Client: My target is a bacterial nucleotidyltransferase domain-containing protein: MTDRDRDIARQFKAVIERCGVPVVKLILYGSRARGDATDESDLDLMVVLESADPDFDEAVERVAWQVGFDSGIVVSTVVFTRDELEKSPLRCSPFVNTVQREGIAV

My starting binder is a nanobody, numbered sequentially along its chain: EVQLVESGGGLVQAGGSLRLSCAASGSTSNIREQRWYRQAPGKQRELVASILWSGDVKYVDSVKGRFTISRDNAENTLYLQMNSLKPEDTAVYYCWDWIKPGIHHHYWGQGTQVTVSS

Co-folded model of the target and the binder:
């Protein structure tokens, strides 16, 4: 993960928090977290929220679109609640396990 | 599985217009974002325009005022109207769709050639 990747992720987080999205944590994962990304690689973010709401999902997607376009990359987001990751069958999924293993908190 | 097929490319003189289409087939009920990219010979593929699920659009500066991205949800078709074409617009144009459900469902078309003669 480069300093630029971290700055983009922090900008994304700050903007969604300012929109009232209840962010618990933001995790950068994928090739940029592993260190095998190219300049064209997606910036992959897991957004962990306190609670679910369609308006929060839309805000996350809109800000990712804005920040990604302005940065010249694809900012790809997946959204989970804290409860989904801690108390549901999703906590055992290969995807969640991979993010927990390789992800970097921002 | 989604397949994207671009059409509408061709040869046009500078100052001319073309409309590109990108027809989607398959499970397209939840498109979140669609983009047009282009790639000139020997260059990196570059973003041209984007449309969000809300209908909001963005363009790179080099095409603002000349190109219009739009979509027809009933026909599952993305469009790029290209006016006042310049030789530097010569490229293969690709559509790109982000579709839910699932994680990382990004789909690419095969591309359509646009050639603008001076």
């Amino acid at each position: 993960m480069t300093d630029r990747d971290r700055d983009i992720a922090r900008q994304f987080k700050a903007v969604i928090e300012r929109c009232g999205v209840p962010v618990v944590k933001l995790i950068l994962y994928g090739s940029r977290a592993r260190g095998d990304a190219t300049d064209e690689s997606d910036l992959d973010l897991m957004v962990v929220l306190e609670s679910a709401d369609p308006d929060f999902d839309e805000a996350v997607e809109r800000v990712a679109w804005q920040v990604g376009f302005d940065s010249g990359i694809v900012v790809s987001t997946v959204v989970f609640t804290r409860d989904e990751l801690e108390k549901s069958p999703l906590r055992c999924s290969p995807f969640v396990n991979t993010v927990q293993r390789e992800g970097i908190a921002v | 599985e989604v397949q994207l097929v671009e059409s509408g490319g061709g040869l046009v003189q500078a100052g001319g217009s073309l409309r590109l289409s990108c027809a989607a087939s398959g499970s397209t009920s939840n498109i979140r974002e669609q983009r047009w990219y282009r790639q000139a010979p020997g260059k990196q593929r570059e973003l041209v325009a984007s449309i969000l699920w809300s209908g909001d659009v963005k363009y790179v500066d080099s095409v603002k005022g000349r190109f219009t991205i739009s979509r027809d949800n009933a026909e599952n078709t993305l469009y790029l109207q290209m006016n006042s074409l310049k030789p530097e617009d010569t490229a293969v144009y690709y559509c790109w769709d982000w579709i839910k459900p699932g994680i990382h469902h990004h789909y690419w078309g095969q591309g359509t050639q646009v050639t603008v003669s001076s």

Where do they meet?

Consultant: All structures and outcomes here are computed predictions, not measurements. The binder's CDR2 covers a target helix bearing Arg62, Trp65 and Phe69. Binder Arg32 and Lys100 form salt bridges with target Glu61, while CDR3 reaches target Asp42 and the strand carrying Val74.

Client: The first mutant changes binder tyrosine 59 to methionine and histidine 106 to glutamine. Tyr59, in CDR2, grazes target Phe69; His106, in CDR3, hydrogen-bonds to target Asp42. Would this disrupt binding?

Consultant: No, it enhances predicted binding and becomes the incumbent, the design that further edits build on. Both new residues keep those contacts. Binder Trp98 gains packing against target Ser76, while binder Ile103 leaves target Phe95. Neither edit can take sole credit.

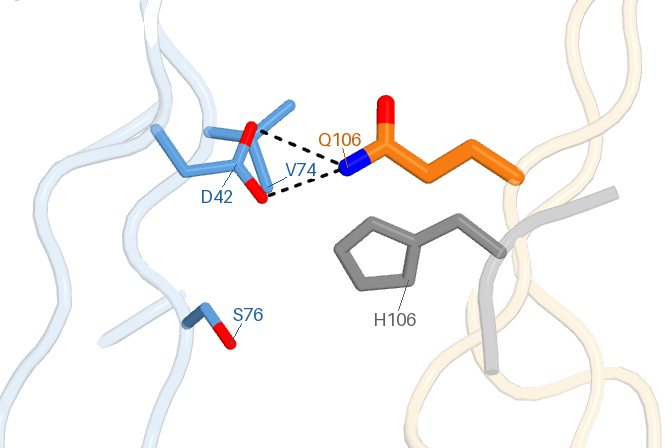
Histidine 106 (gray) to glutamine (orange), with target Asp42, Val74 and Ser76 in blue. Throughout, dashed lines are the polar contacts of just the one model drawn; the description keeps to bonds found in a majority of the models.

Client: CDR2's Ser54 only brushes target Arg62. Which way does serine 54 to tyrosine shift affinity?

Consultant: Downward; predicted affinity drops sharply. No reliable binding arrangement emerges. Perhaps this part of the loop needs a small residue.

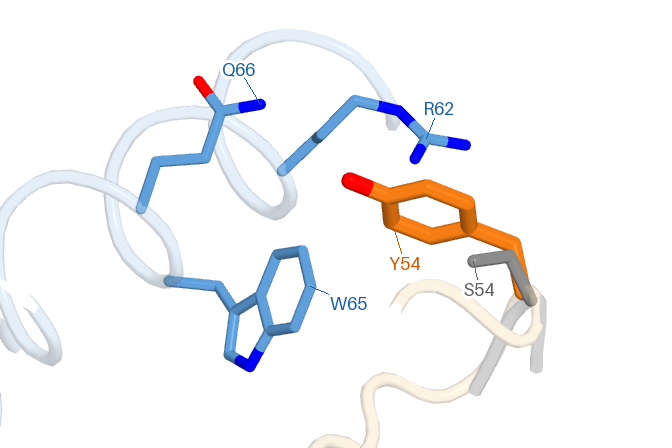
Serine 54 to tyrosine, overlaid on the earlier pose beside target Arg62, Trp65 and Gln66.

Client: CDR2's Leu52 rests against target Arg62 and Trp65. Any benefit from leucine 52 to tyrosine?

Consultant: None. It's a large predicted liability, leaving the binder's placement uncertain. Leucine may fit between those side chains in a way the bigger ring cannot.

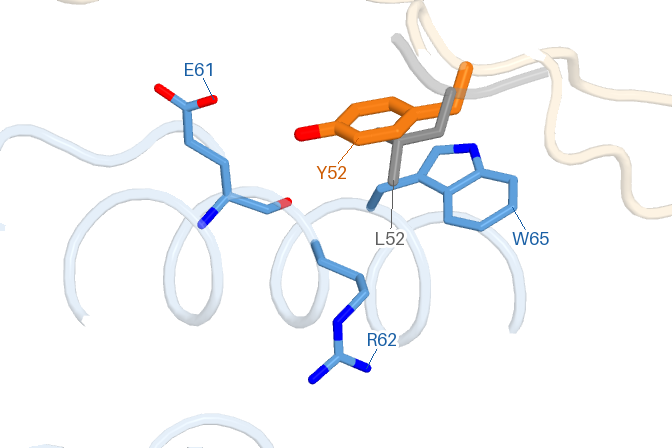
Leucine 52 to tyrosine, with target Glu61, Arg62 and Trp65.

Client: CDR1's Arg35 lightly touches target Ile73 and Val74. After arginine 35 to glycine, how well does the nanobody bind?

Consultant: Far less well, by prediction, with no dependable pose. Such faint contacts hardly explain that; arginine may also support the binder's own structure.

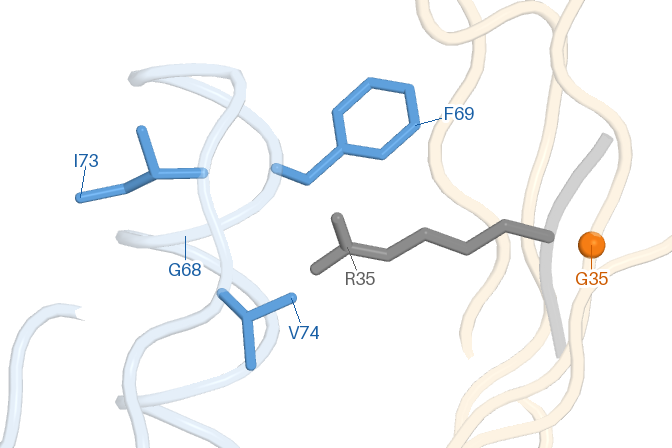
Arginine 35 to glycine, overlaid on the earlier pose near target Phe69, Ile73 and Val74.

Client: In the incumbent, CDR3's His104 has no lasting target contact. Is histidine 104 to tyrosine an upgrade?

Consultant: Yes, a large predicted upgrade, and the new incumbent. Tyr104 also lacks a steady partner. Binder Arg32 and Lys100 lose their salt bridges to target Glu61, and binder Lys58 leaves target Gln66, so the contacts don't explain the gain.

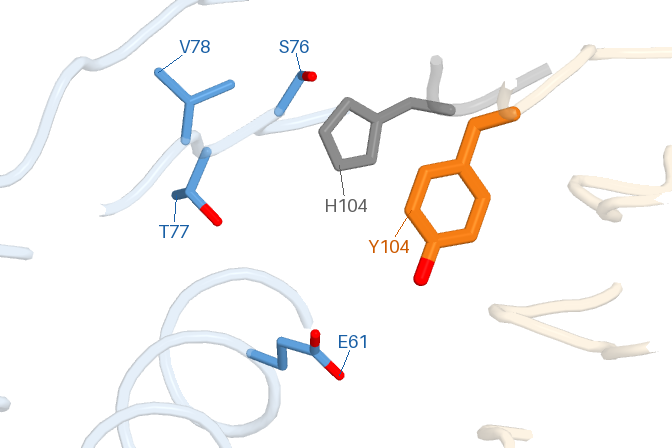
Histidine 104 to tyrosine, with target Glu61, Ser76, Thr77 and Val78.

Client: Binder Leu52 lies against target Arg62 and Trp65, and binder Met59 skims target Phe69. Would leucine 52 to asparagine plus methionine 59 to tyrosine disrupt binding?

Consultant: Yes, predicted binding is badly disrupted, with no trustworthy pose. Polar asparagine may forfeit leucine's hydrophobic packing, though the two edits' effects can't be separated.

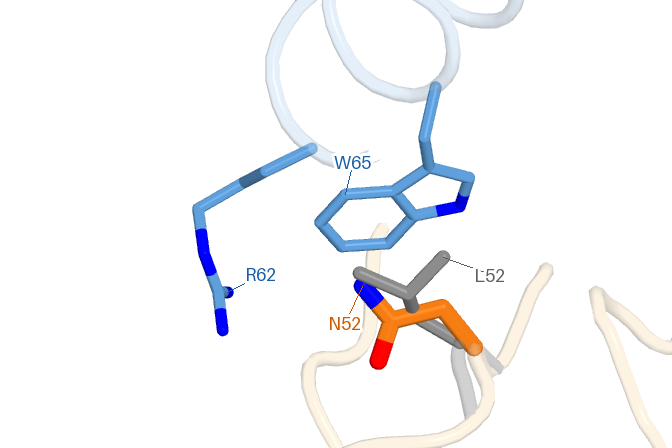
Leucine 52 to asparagine, overlaid on the earlier pose against target Arg62 and Trp65.

Client: Binder Arg35 now hydrogen-bonds to the backbone of target Ile73. Predict how arginine 35 to glutamate shifts affinity.

Consultant: Steeply downward, the prediction says, and the binder finds no clear seat. Glutamate is shorter, oppositely charged and unable to donate that hydrogen bond, any of which could matter.

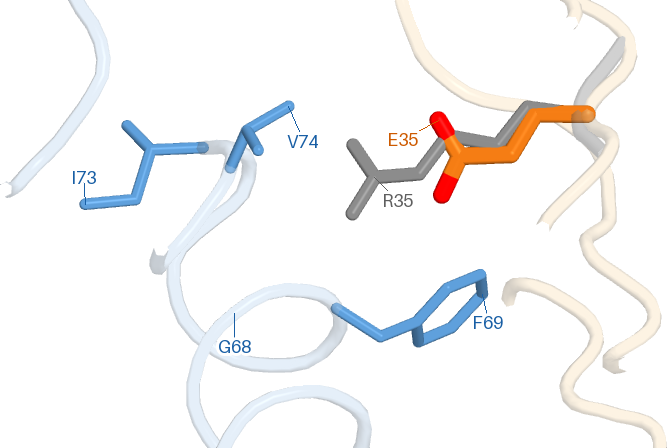
Arginine 35 to glutamate, overlaid on the earlier pose near target Ile73 and Val74.

Client: Beside binder Leu52, which contacts target Arg62 and Trp65, binder Trp53 leans on target Glu58 and hydrogen-bonds to target Glu61. Any benefit from leucine 52 to asparagine with tryptophan 53 to tyrosine?

Consultant: None; the pair is a heavy predicted liability, with no dependable contacts. Both side chains shrink, plausibly loosening CDR2's hold on the helix. Asparagine now features in two poor mutants, but never alone.

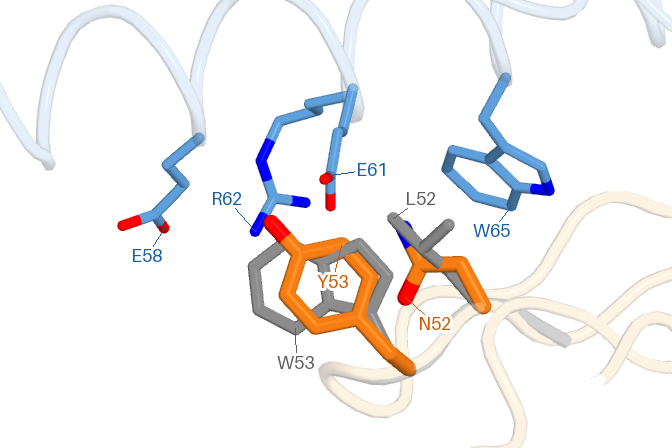
Leucine 52 to asparagine and tryptophan 53 to tyrosine, overlaid on the earlier pose with target Glu58, Glu61, Arg62 and Trp65.

Client: CDR1's Arg32 presses against target Glu61 and hydrogen-bonds to its backbone. After arginine 32 to histidine, how well does it bind?

Consultant: About as well as before, by prediction, so the incumbent stays. His32 keeps only the packing. Target Glu61 regains its salt bridge with binder Lys100 but loses its hydrogen bond with binder Trp53; these changes may cancel.

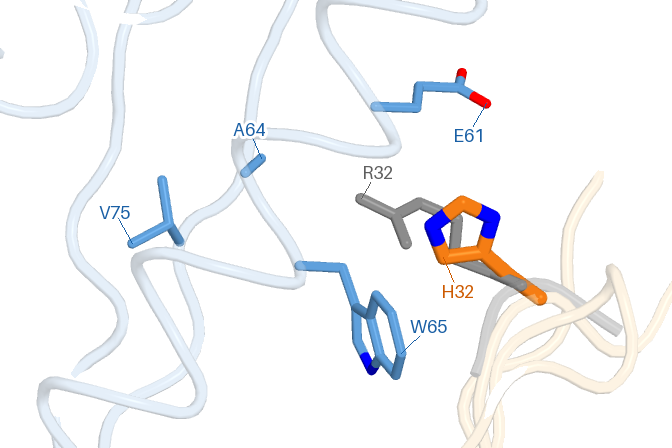
Arginine 32 to histidine, with target Glu61, Ala64, Trp65 and Val75.

Client: Back to binder Ser54, at the fringe of target Arg62. Is serine 54 to proline an upgrade?

Consultant: No, a severe predicted downgrade, without a convincing pose. Since tyrosine also fares badly, the loop may need both small size and backbone freedom here.

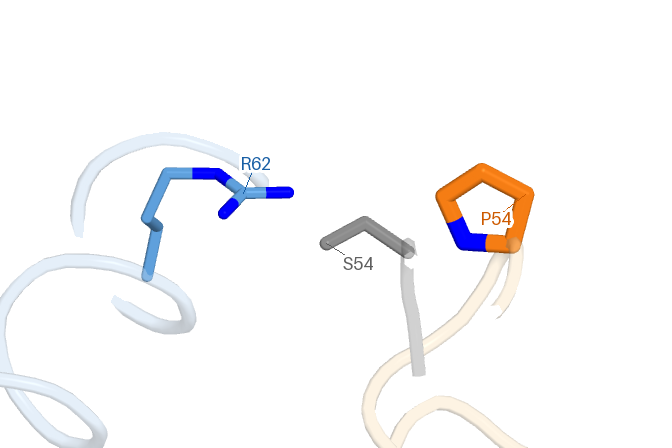
Serine 54 to proline, with target Arg62.

Client: Would arginine 35 to phenylalanine, replacing the binder's link to the backbone of target Ile73, disrupt binding?

Consultant: Yes, modelled binding suffers greatly and the placement is unreliable. Bulk alone apparently cannot replace arginine's charged, hydrogen-bonding tip.

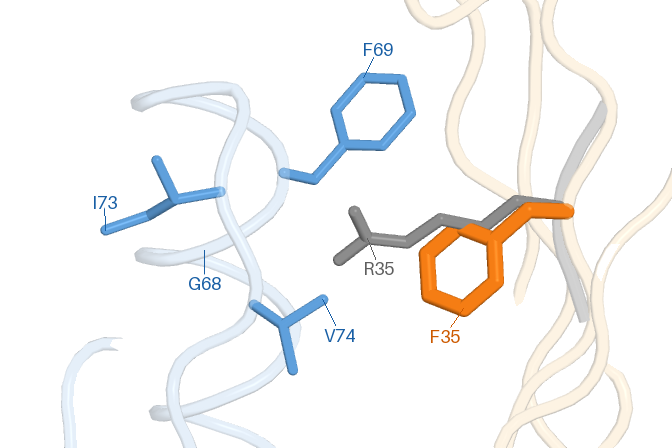
Arginine 35 to phenylalanine, overlaid on the earlier pose near target Phe69, Ile73 and Val74.

Client: CDR3's Pro101 has no regular partner on the target. Which way does proline 101 to arginine shift affinity?

Consultant: Upward; predicted affinity rises, and this mutant becomes the incumbent. Arg101 makes no steady target contact either, but target Glu61 gains a hydrogen bond from binder Tyr104 and a salt bridge with binder Arg32. Binder Lys58 also returns to target Gln66. Removing proline may let the loop settle better.

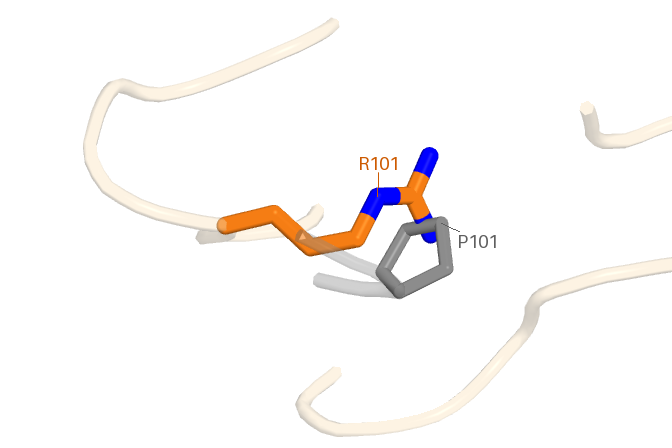
Proline 101 to arginine, the earlier binder overlaid on the new pose, with no target residue close enough to draw.

Client: CDR2's Val57 grazes target Trp65, and CDR3's Trp98 covers target Val74 and Ser76. Any benefit from valine 57 to aspartate with tryptophan 98 to threonine?

Consultant: None. It's a predicted liability. Asp57 still grazes target Trp65, but Thr98 has no steady hold on the strand. Losing the broad ring is a plausible cause, though aspartate may contribute.

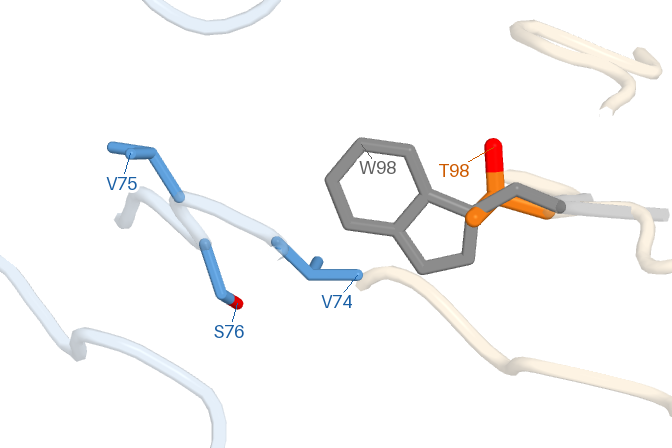
Tryptophan 98 to threonine, with target Val74, Val75 and Ser76.

Client: And after just valine 57 to leucine, at that glancing contact with target Trp65, how well does it bind?

Consultant: Less well than the incumbent, by prediction. Leu57 touches the same residue just as lightly, so the contacts offer no explanation.

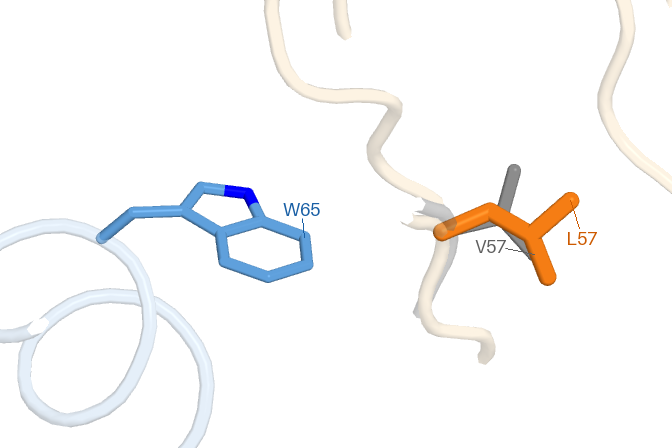
Valine 57 to leucine, with target Trp65.

Client: CDR2's Lys58 lies along target Trp65, Gln66 and Phe69 and forms a salt bridge with target Asp70. Is lysine 58 to histidine an upgrade?

Consultant: No, a major predicted downgrade, with no well-defined complex. Shorter, mostly neutral histidine probably cannot match lysine's long hydrocarbon stem and positive tip.

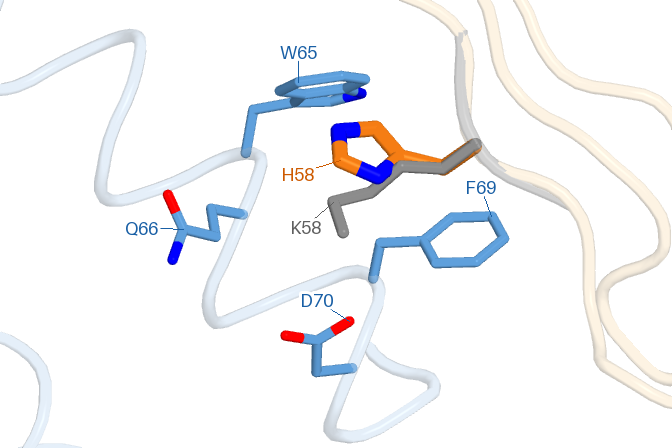
Lysine 58 to histidine, overlaid on the earlier pose with target Trp65, Gln66, Phe69 and Asp70.

Client: Binder Arg35 still hydrogen-bonds to target Ile73's backbone. Would arginine 35 to isoleucine disrupt binding?

Consultant: Yes, predicted binding is strongly disrupted, and the pose is uncertain. Like glycine, glutamate and phenylalanine, isoleucine lacks a long, positive hydrogen-bond donor, which this position seems to need.

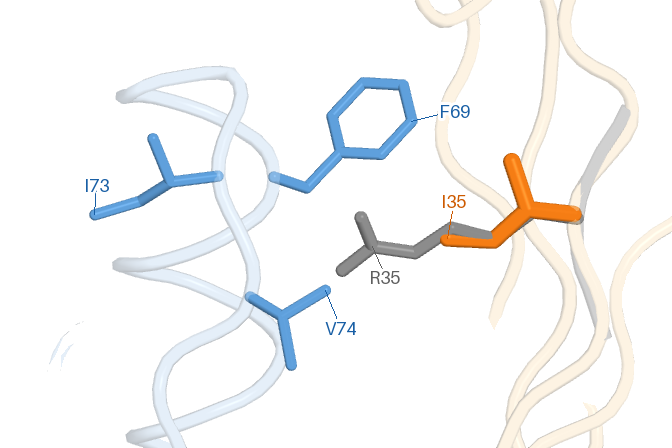
Arginine 35 to isoleucine, overlaid on the earlier pose near target Phe69, Ile73 and Val74.

Client: Which design comes out best?

Consultant: The one carrying tyrosine 59 to methionine, histidine 106 to glutamine, histidine 104 to tyrosine and proline 101 to arginine. It is predicted to be far better than the start, with a confidently modelled interface: EVQLVESGGGLVQAGGSLRLSCAASGSTSNIREQRWYRQAPGKQRELVASILWSGDVKMVDSVKGRFTISRDNAENTLYLQMNSLKPEDTAVYYCWDWIKRGIYHQYWGQGTQVTVSS

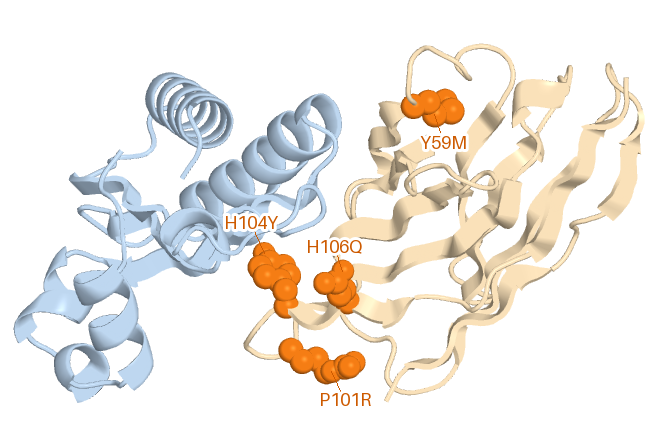
The final complex, target pale blue and binder pale orange, with side chains that differ from the start as orange spheres.

Client: So what does this target want?

Consultant: The predictions favor close packing around target Trp65 and Phe69. Binder Glu33, Leu52 and Asp56 meet the tryptophan, framework Leu47 and Val60 meet the phenylalanine, and binder Ser50 and Lys58 touch both. Matching charges border that patch: binder Arg32 with target Glu61, binder Asp56 with target Arg62, and binder Lys58 with target Asp70, although histidine is tolerated at 32. Binder Trp53 and Tyr104 add hydrogen bonds to target Glu61.

Along the target strand, they favor binder Arg35 reaching the Ile73 backbone, and the broad rings of binder Trp96 and Trp98 over target Val74.

In the binder, avoid replacing Arg35, putting tyrosine at 52, tyrosine or proline at 54, leucine at 57 or histidine at 58. Asparagine at 52 and threonine at 98 are suspect too, though seen only in paired edits. Every predicted gain includes an edit to CDR3 at 101, 104 or 106, so the predictions favor varying that stretch while preserving the grip on the helix.